The starting design is a 69-residue minibinder against a tetratricopeptide repeat protein from Arsenophonus.

Target sequence: MNKINNKNYINNIFIAINKKDWHQVEDYLNQLIISNYHDKSLIYFIQGCLSYKNREPQSAMHYLSQAIIINPHFTRAKLDLSYIYIENRIYHKAKLLLNELIAQQDLPDLVKKKIKYLLTVVNNKNPFFATLSLGCVP

Starting design: MSDDDEGLPPETRAEKAALYEAKDAVTNIYIGLTSGNIGGLTEEEKEQLKREYKEIMRELDSKIDELSK

This is the structural model for those sequences.
Amino acid sequence: MNKINNKNYINNIFIAINKKDWHQVEDYLNQLIISNYHDKSLIYFIQGCLSYKNREPQSAMHYLSQAIIINPHFTRAKLDLSYIYIENRIYHKAKLLLNELIAQQDLPDLVKKKIKYLLTVVNNKNPFFATLSLGCVP
Amino acid sequence: MSDDDEGLPPETRAEKAALYEAKDAVTNIYIGLTSGNIGGLTEEEKEQLKREYKEIMRELDSKIDELSK
């Protein structure tokens, strides 16, 4: 249990998620829950990732939203949630998150590129934005 | 431009795709650790990780550029 507070332990969680080693991710989640780990946003984030992998998009959106409520600066969770909103055609919520993200000053260039691309996708799919574009044609 | 990969051998396309996956992986881990105090890093540790992240990304980009020739 003491290794849960180790910075290398947290790093290993994100590595396991990225490798899609879901058995290891589930083991890490159980350890965090049993130990009553203090950062609940991390627990909700992992639950969101597992829900998404299990093809449960409603649960994934719920858990990632909870992670963001607890930790409004959780860039990784916001980006992941925006992808899931787009996949599920909830374009207005995706747009709100992406606009919050693009306003941040210290994002890696690759993340900025992804956000800009996703905003282009959302703007082409948003009927309200398409209507405004027609009404505002110079 | 987005189709220069179509003229490459299948092995080269697969290797290039793996390098882009590596860029995504490193970036996702980096923003996971540094965003919102999740990794418990000091500001000095975040700056060191940022320098390491940029170096890794430059190395991956160099390999991608070499495969695209």
């Amino acid at each position: 249990m003491n290794k849960i507070n180790n910075k290398n332990y947290i790093n290993n969680i994100f590595i396991a998620i990225n490798k899609k080693d879901w058995h290891q991710v589930e083991d890490y989640l159980n350890q965090l829950i049993i130990s009553n780990y203090h950062d609940k946003s991390l627990i909700y984030f992992i639950q969101g990732c597992l829900s998404y992998k299990n093809r449960e998009p409603q649960s994934a959106m719920h858990y990632l939203s909870q992670a963001i409520i607890i930790n409004p600066h959780f860039t990784r969770a916001k980006l992941d949630l925006s992808y899931i909103y787009i996949e599920n055609r909830i374009y207005h919520k995706a747009k709100l998150l992406l606009n919050e993200l693009i306003a941040q000053q210290d994002l890696p260039d690759l993340v900025k590129k992804k956000i800009k691309y996703l905003l282009t996708v959302v703007n082409n799919k948003n009927p309200f934005f398409a209507t405004l574009s027609l009404g505002c044609v110079p | 431009m987005s189709d220069d990969d179509e003229g490459l051998p299948p092995e080269t396309r697969a290797e290039k795709a793996a390098l882009y996956e590596a860029k995504d992986a490193v970036t996702n881990i980096y923003i996971g650790l540094t965003s919102g105090n999740i990794g418990g890093l000091t500001e000095e540790e975040k700056e060191q990780l940022k320098r390491e992240y940029k170096e890794i990304m430059r190395e991956l980009d160099s390999k991608i550029d070499e495969l695209s020739k």

The binder's second helix lies across the target, between a patch around target Phe14 and another around target Pro108. The following loop reaches target Asn71 to Thr75, and the third helix meets target Lys7 and Pro108. All structures and binding effects here are computed, not measured. Each design is compared with the parent, the best so far, and every changed residue is the binder's.

## Design 1

Q: Loop residue Gly39 grazes target Lys7 and Ile10. Characterise the predicted effect of Gly39 to Ala.

A: Neutral: modelled binding is essentially unaltered, and the parent stays. Alanine meets target Ile10 and its backbone hydrogen-bonds to target Asn6. Gains may be offset by losses, including Glu45's salt bridge to target Lys7.

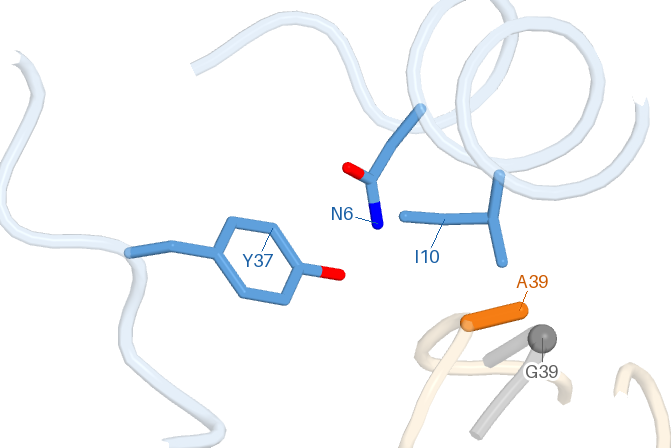
Gly39 to Ala near target Asn6, Ile10 and Tyr37, with old side chains gray, new ones orange and target residues blue. Only one of the repeated predictions is pictured each time, with dashes for its possible hydrogen bonds; a bond that most other predictions lack is treated as absent in the text.

## Design 2

Q: Asp24 pairs with target Lys114, Leu33 rests against target Ile10, Asn11 and Phe14, Gly39 grazes target Ile10, and Tyr53 meets target Pro108. How would you describe the impact of Asp24 to Ser, Leu33 to Gly, Gly39 to Pro and Tyr53 to Phe?

A: Negative, most likely. Phe53 keeps its contact, but the others only skim the target. Losing the salt bridge and leucine's hydrophobic cover are both plausible causes.

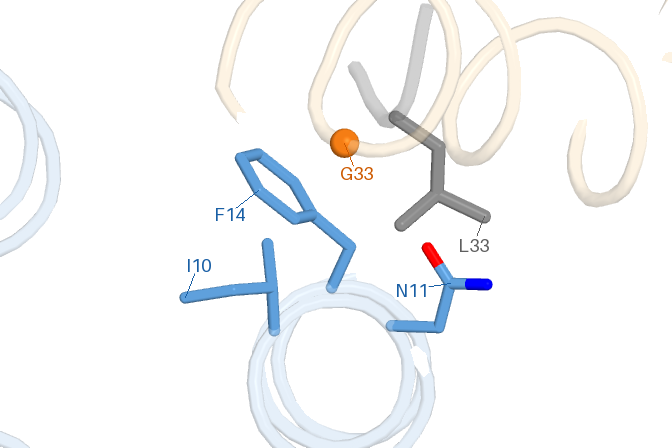
Leu33 to Gly beside target Ile10, Asn11 and Phe14.

## Design 3

Q: Lys23 brushes target Leu110, Ile29 covers target Phe14 and Ile15, Gly36's backbone bonds to target Asn71 and His73, and Glu45 pairs with target Lys7. Identify the impact of Lys23 to Val, Ile29 to Gly, Gly36 to Asn and Glu45 to Tyr.

A: Predicted binding strength decreases sharply, and the binder cannot be reliably placed. Glycine at 29 removes a hydrophobic side chain and may weaken the helix, though no change is isolated.

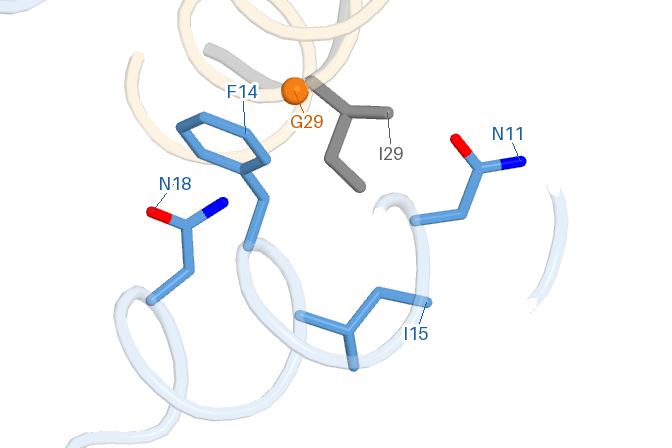
Ile29 to Gly near target Asn11, Phe14, Ile15 and Asn18.

## Design 4

Q: Thr27, on the second helix, sits against target Leu110. Characterise the effect of Thr27 to Tyr.

A: Strongly unfavourable: predicted binding suffers, and no dependable pose emerges. The aromatic ring probably needs more room than this site offers.

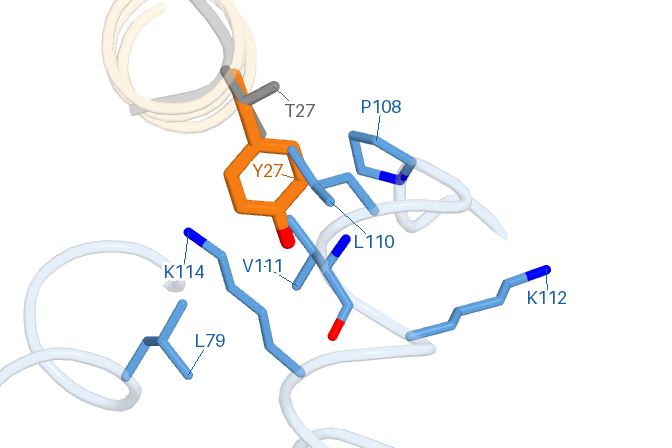
Thr27 to Tyr, overlaid on the parent's pose, near target Leu79, Pro108, Leu110 and Lys114.

## Design 5

Q: Loop residue Ile38 touches target Phe14 and Phe74. How would you describe the impact of Ile38 to Pro?

A: Negative, in the prediction. Proline keeps target Phe74 and gains a backbone bond to target Tyr37, but leaves Phe14. Ser35 also loses its hold on target Phe74 and Thr75, suggesting that this loop adapts poorly to the rigid ring.

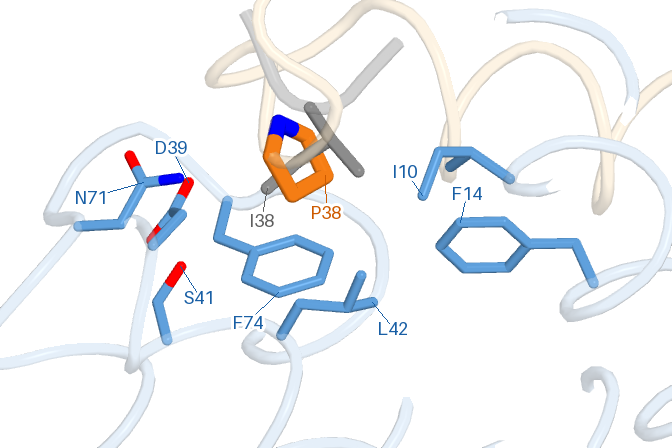
Ile38 to Pro among target Phe14, Leu42 and Phe74.

## Design 6

Q: Ile31 nestles among target Arg76, Pro108 and Val111, Ser35 bonds to target Thr75, Glu45 pairs with target Lys7, and Met57 grazes target Leu110. Identify the impact of Ile31 to Phe, Ser35 to Lys, Glu45 to Asp and Met57 to Tyr.

A: Modelled binding strength falls steeply, with no trustworthy placement. Larger side chains at 31 and 35 may crowd the interface, but their effects cannot be separated from the rest.

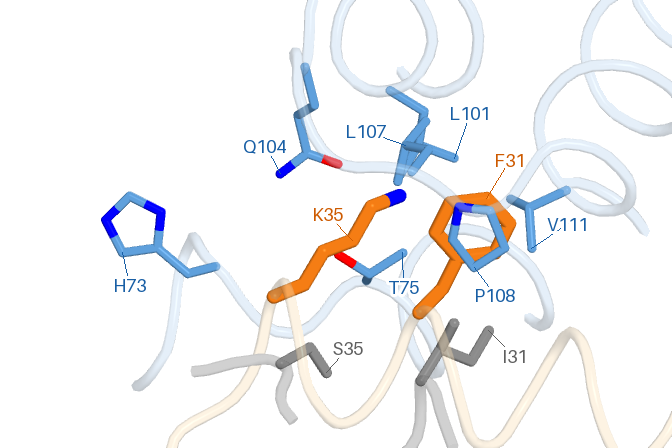
Ile31 to Phe and Ser35 to Lys, overlaid on the parent's pose, near target His73, Thr75, Pro108 and Val111.

## Design 7

Q: Asp24, on the second helix, forms a salt bridge with target Lys114. Characterise the effect of Asp24 to Ala.

A: Strongly unfavourable: predicted binding suffers. Alanine makes no lasting contact, the binder shifts, and Gly36 loses its bond to target Asn71. The charge pair seems to anchor the whole pose.

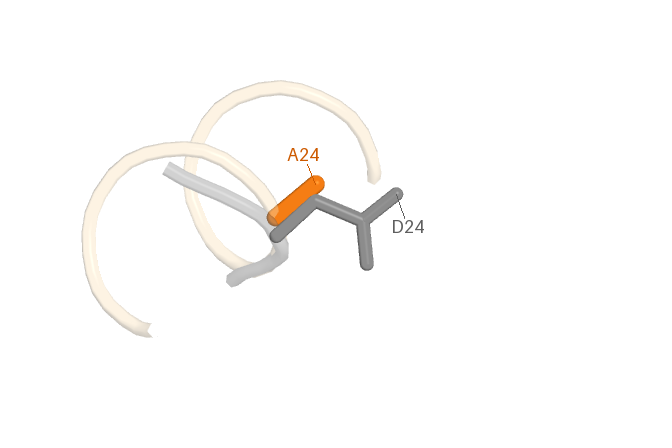
Asp24 to Ala, with the parent overlaid on the new pose and no target residue near enough to draw.

## Design 8

Q: Asp24 pairs with target Lys114, Ala25 brushes target Asn18, Ile29 covers target Phe14 and Ile15, and Tyr53 meets target Pro108. How would you describe the impact of Asp24 to Lys, Ala25 to Leu, Ile29 to Gly and Tyr53 to Phe?

A: Very negative, most likely; the pose becomes uncertain. Lys24 would face another positive charge while Gly29 strips away hydrophobic contact, and either could contribute.

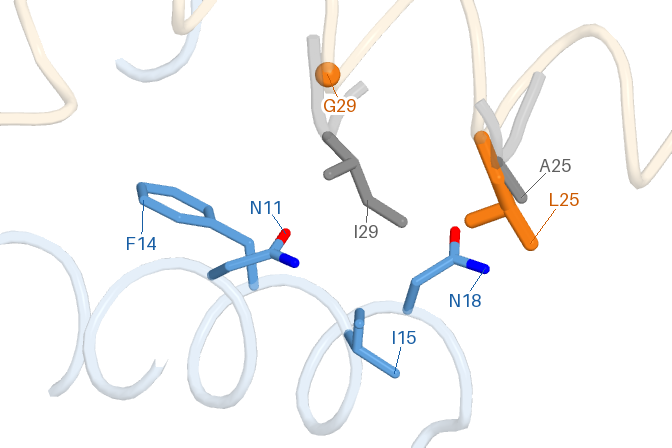
Ile29 to Gly and Ala25 to Leu, overlaid on the parent's pose, near target Phe14, Ile15 and Asn18.

## Design 9

Q: Ser35 lies against target Phe74 and Thr75, hydrogen-bonding to the latter's backbone. Identify the impact of Ser35 to Asn.

A: Predicted binding strength decreases greatly, and no convincing complex forms. Asparagine can also hydrogen-bond, but it is larger, so space may be the limit.

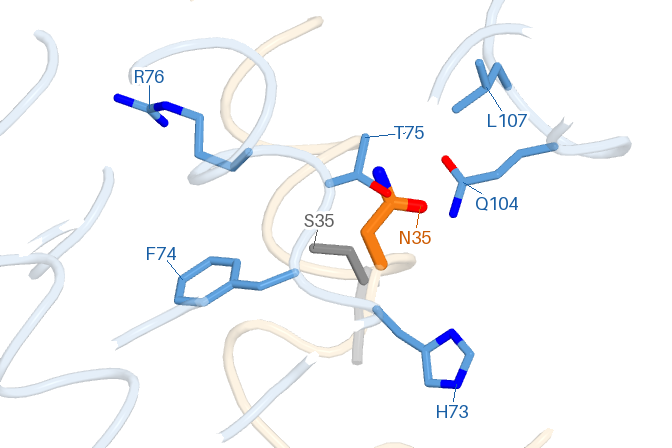
Ser35 to Asn, overlaid on the parent's pose, beside target His73, Phe74, Thr75 and Arg76.

## Design 10

Q: Ile29 and Leu33 share target Phe14, Ile31 meets target Arg76, Pro108 and Val111, and Gly36 bonds to target Asn71 and His73. Characterise the effect of Ile29 to Val, Ile31 to Leu, Leu33 to Phe and Gly36 to Asp.

A: Strongly unfavourable in the model, which cannot settle on a pose. The hydrophobic swaps alter shape, and aspartate may strain the loop at a glycine position. The cause remains unresolved.

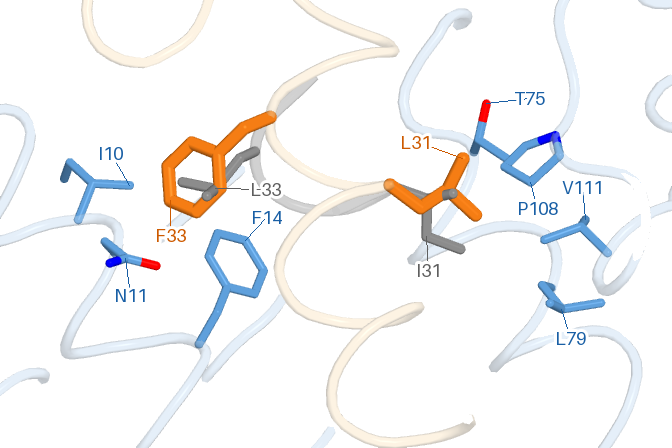
Leu33 to Phe and Ile31 to Leu, overlaid on the parent's pose, near target Ile10, Phe14, Pro108 and Val111.

## Design 11

Q: Lys23, on the second helix, grazes target Leu110. How would you describe the impact of Lys23 to Ala?

A: Negligible, most likely, so the parent stays. Alanine grazes the same residue, suggesting a peripheral position. Hydrogen bonds rearrange elsewhere, and Glu45's salt bridge disappears without evident net cost.

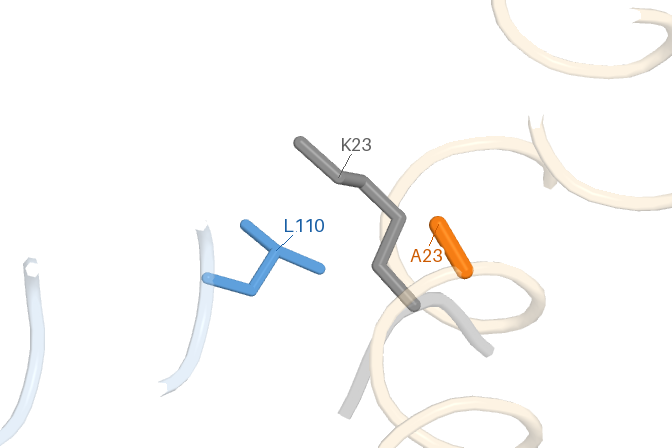
Lys23 to Ala beside target Leu110.

## Design 12

Q: Ala25 brushes target Asn18, Gly32 skims target Phe14 and Arg76, Ile38 touches target Phe14 and Phe74, and Glu45 pairs with target Lys7. Identify the impact of Ala25 to Gly, Gly32 to Ala, Ile38 to Val and Glu45 to Pro.

A: Predicted binding strength decreases. Ala32 fits against its target neighbours, Val38 adds target Leu42, and Gly25 bonds to target Asn18, while Pro45 loses contact. The contacts give no clear explanation; glycine and proline may destabilise their helices.

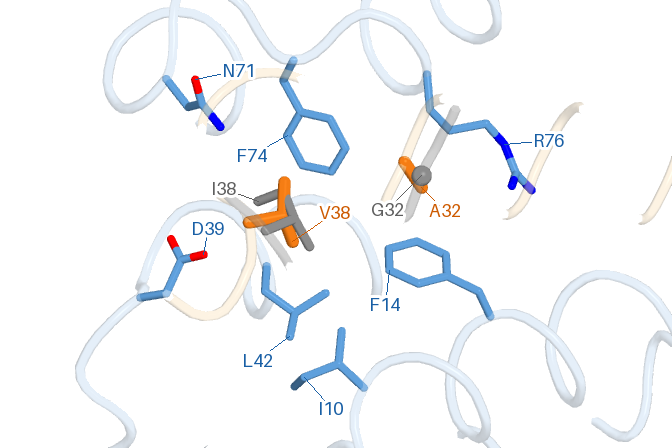
Ile38 to Val and Gly32 to Ala near target Phe14, Leu42, Phe74 and Arg76.

## Design 13

Q: Ser35, in the loop, touches target Phe74 and bonds to the backbone of target Thr75. Characterise the effect of Ser35 to Gly.

A: Favourable: predicted binding improves, and this design becomes the parent. Glycine gives up the hydrogen bond and only skims the target, but Ile38 gains target Leu42 and Ala25 bonds to target Asn18. Given the asparagine result, this spot appears cramped, and a small, flexible residue may let the loop settle.

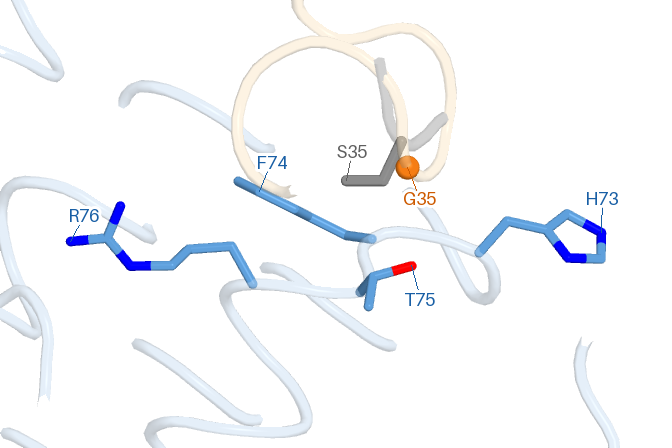
Ser35 to Gly beside target His73, Phe74, Thr75 and Arg76.

## Design 14

Q: Asn28 lies against target Arg76, bonding to it through the backbone, and Leu41 now only grazes target Lys7. Glu15 and Leu49 make no lasting contact. How would you describe the impact of Glu15 to Ala, Asn28 to Met, Leu41 to Tyr and Leu49 to Lys?

A: Positive, most likely, and all four carry forward into the new parent. Met28 keeps the backbone bond and reaches target Leu79, while Tyr41 lies against target Lys7. Ala15 and Lys49 stay clear. Added nonpolar contact is a plausible reason, though no single change can be credited.

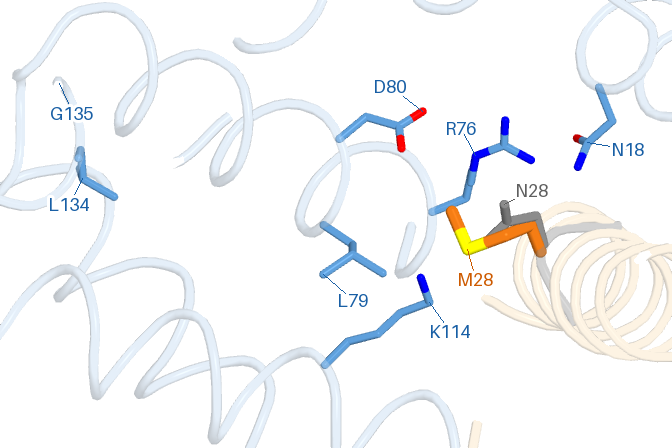
Asn28 to Met near target Arg76, Leu79, Asp80 and Lys114.

## Design 15

Q: Met28 meets target Arg76 and Leu79, Ile31 sits among target Thr75, Arg76, Pro108 and Val111, Ile38 touches target Phe14, Leu42 and Phe74, and Glu47 makes no lasting contact. Identify the impact of Met28 to Asp, Ile31 to Leu, Ile38 to Leu and Glu47 to Lys.

A: Modelled binding strength drops sharply. Asp28 gains a salt bridge to target Lys114 but gives up Leu79, and Leu38 loses target Leu42. Leu31 keeps its neighbours and Lys47 stays clear. The new charge pair apparently cannot compensate for poorer hydrophobic fit.

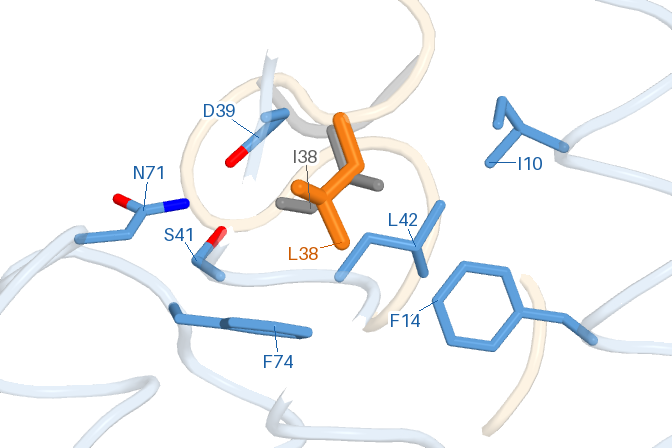
Ile38 to Leu among target Phe14, Leu42 and Phe74.

## Design 16

Q: In the present parent, Ile38 touches target Phe14, Leu42 and Phe74. Characterise the effect of Ile38 to Pro.

A: Neutral: predicted binding is about the same, and the parent stays. Proline loses target Leu42 but holds both phenylalanines, and Gly35 gains a backbone bond to target Thr75. The same change hurt in Design 5, so tolerance seems to depend on context, perhaps on the flexibility of Gly35.

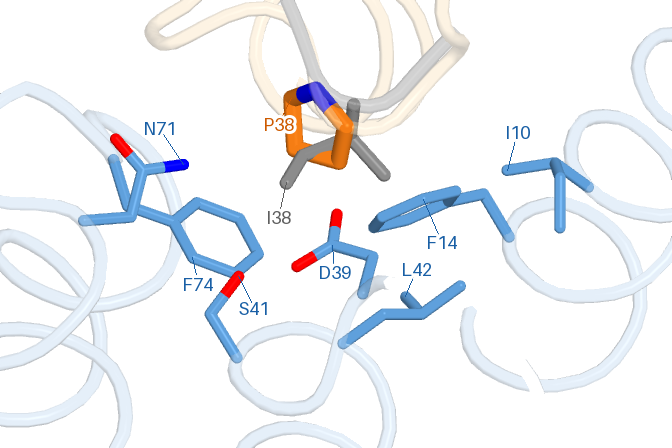
Ile38 to Pro near target Phe14, Leu42, Asn71 and Phe74.

## Design 17

Q: Leu33 and Ile38 flank target Phe14, Gly36 bonds to target Asn71 and His73, and third-helix Lys50 pairs with target Asp106. How would you describe the impact of Leu33 to Lys, Gly36 to Glu, Ile38 to Val and Lys50 to Ile?

A: Very negative, in the prediction. Lys33 hydrogen-bonds to target Asn11 but leaves Ile10. Glu36 and Ile50 lose their partners, and Val38 slips off the hydrophobic patch. The loop seems dislodged, possibly by the new charged side chains.

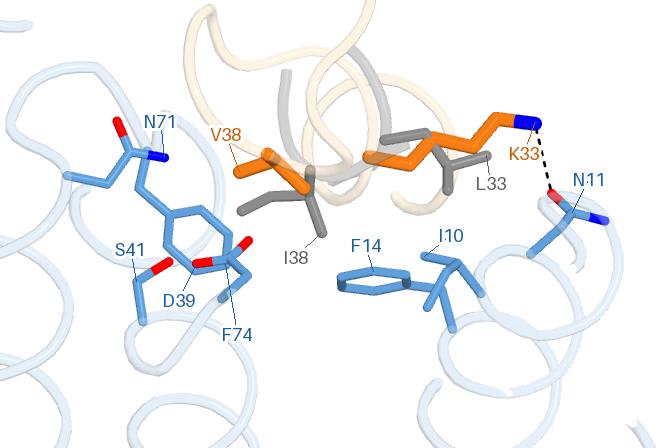
Ile38 to Val and Leu33 to Lys near target Ile10, Asn11, Phe14 and Phe74.

## Design 18

Q: Lys23 grazes target Leu110, Leu33 covers target Ile10, Asn11 and Phe14, Ile38 touches target Phe14, Leu42 and Phe74, and Glu45 pairs with target Lys7. Identify the impact of Lys23 to Arg, Leu33 to Met, Ile38 to Val and Glu45 to Gln.

A: Predicted binding strength is essentially unaffected, and the parent stays. Arg23, Met33 and Val38 keep the same partners, while Gln45 gives up the salt bridge. Preserving the hydrophobic contacts appears to suffice, and valine alone is unlikely to explain Designs 12 and 17.

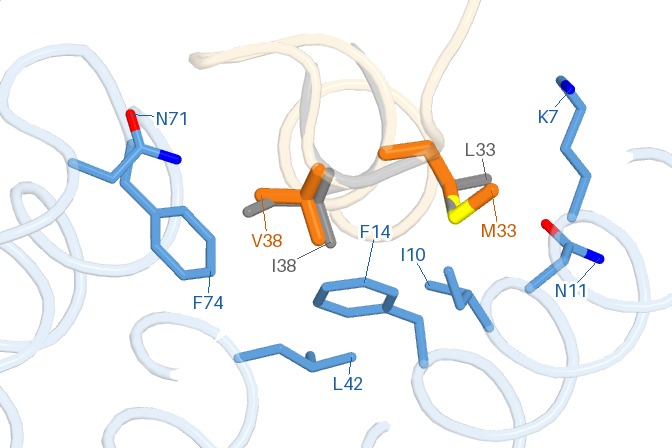
Ile38 to Val and Leu33 to Met near target Ile10, Phe14, Leu42 and Phe74.

## What the target wants

The best overall is Design 14, predicted to bind far better than the start, with a confidently modelled interface. It carries Glu15 to Ala, Asn28 to Met, Ser35 to Gly, Leu41 to Tyr and Leu49 to Lys.

Final design: MSDDDEGLPPETRAAKAALYEAKDAVTMIYIGLTGGNIGGYTEEEKEQKKREYKEIMRELDSKIDELSK

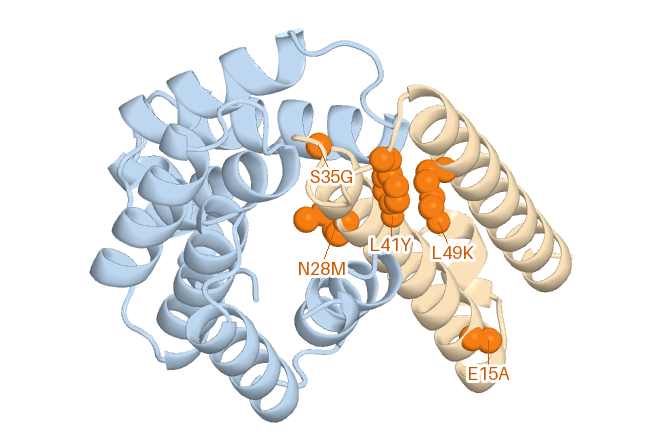
The final complex, with the target pale blue, the binder pale orange and side chains that differ from the start as orange spheres.

The predictions favour aliphatic side chains around target Phe14: isoleucine at binder position 29, leucine or methionine at 33, and isoleucine or valine at 38. Across the interface, Thr27, Tyr30, Ile31 and Tyr53 gather around target Pro108, and Met28 reaches target Leu79. Much of this evidence comes from grouped changes, and Tyr30 is never varied.

Single changes support an acidic residue at 24 facing target Lys114, a compact one at 27, and glycine at 35. Gly36 is worth keeping for its backbone bonds, although it is never changed alone. Tyr41 against target Lys7 and Lys50 opposite target Asp106 complete the edges, while position 23 and Glu45's salt bridge appear less important.

The predictions discourage bulk at 27 or 35, removing the charge at 24, and replacing the central hydrophobic residues with glycine or charged side chains.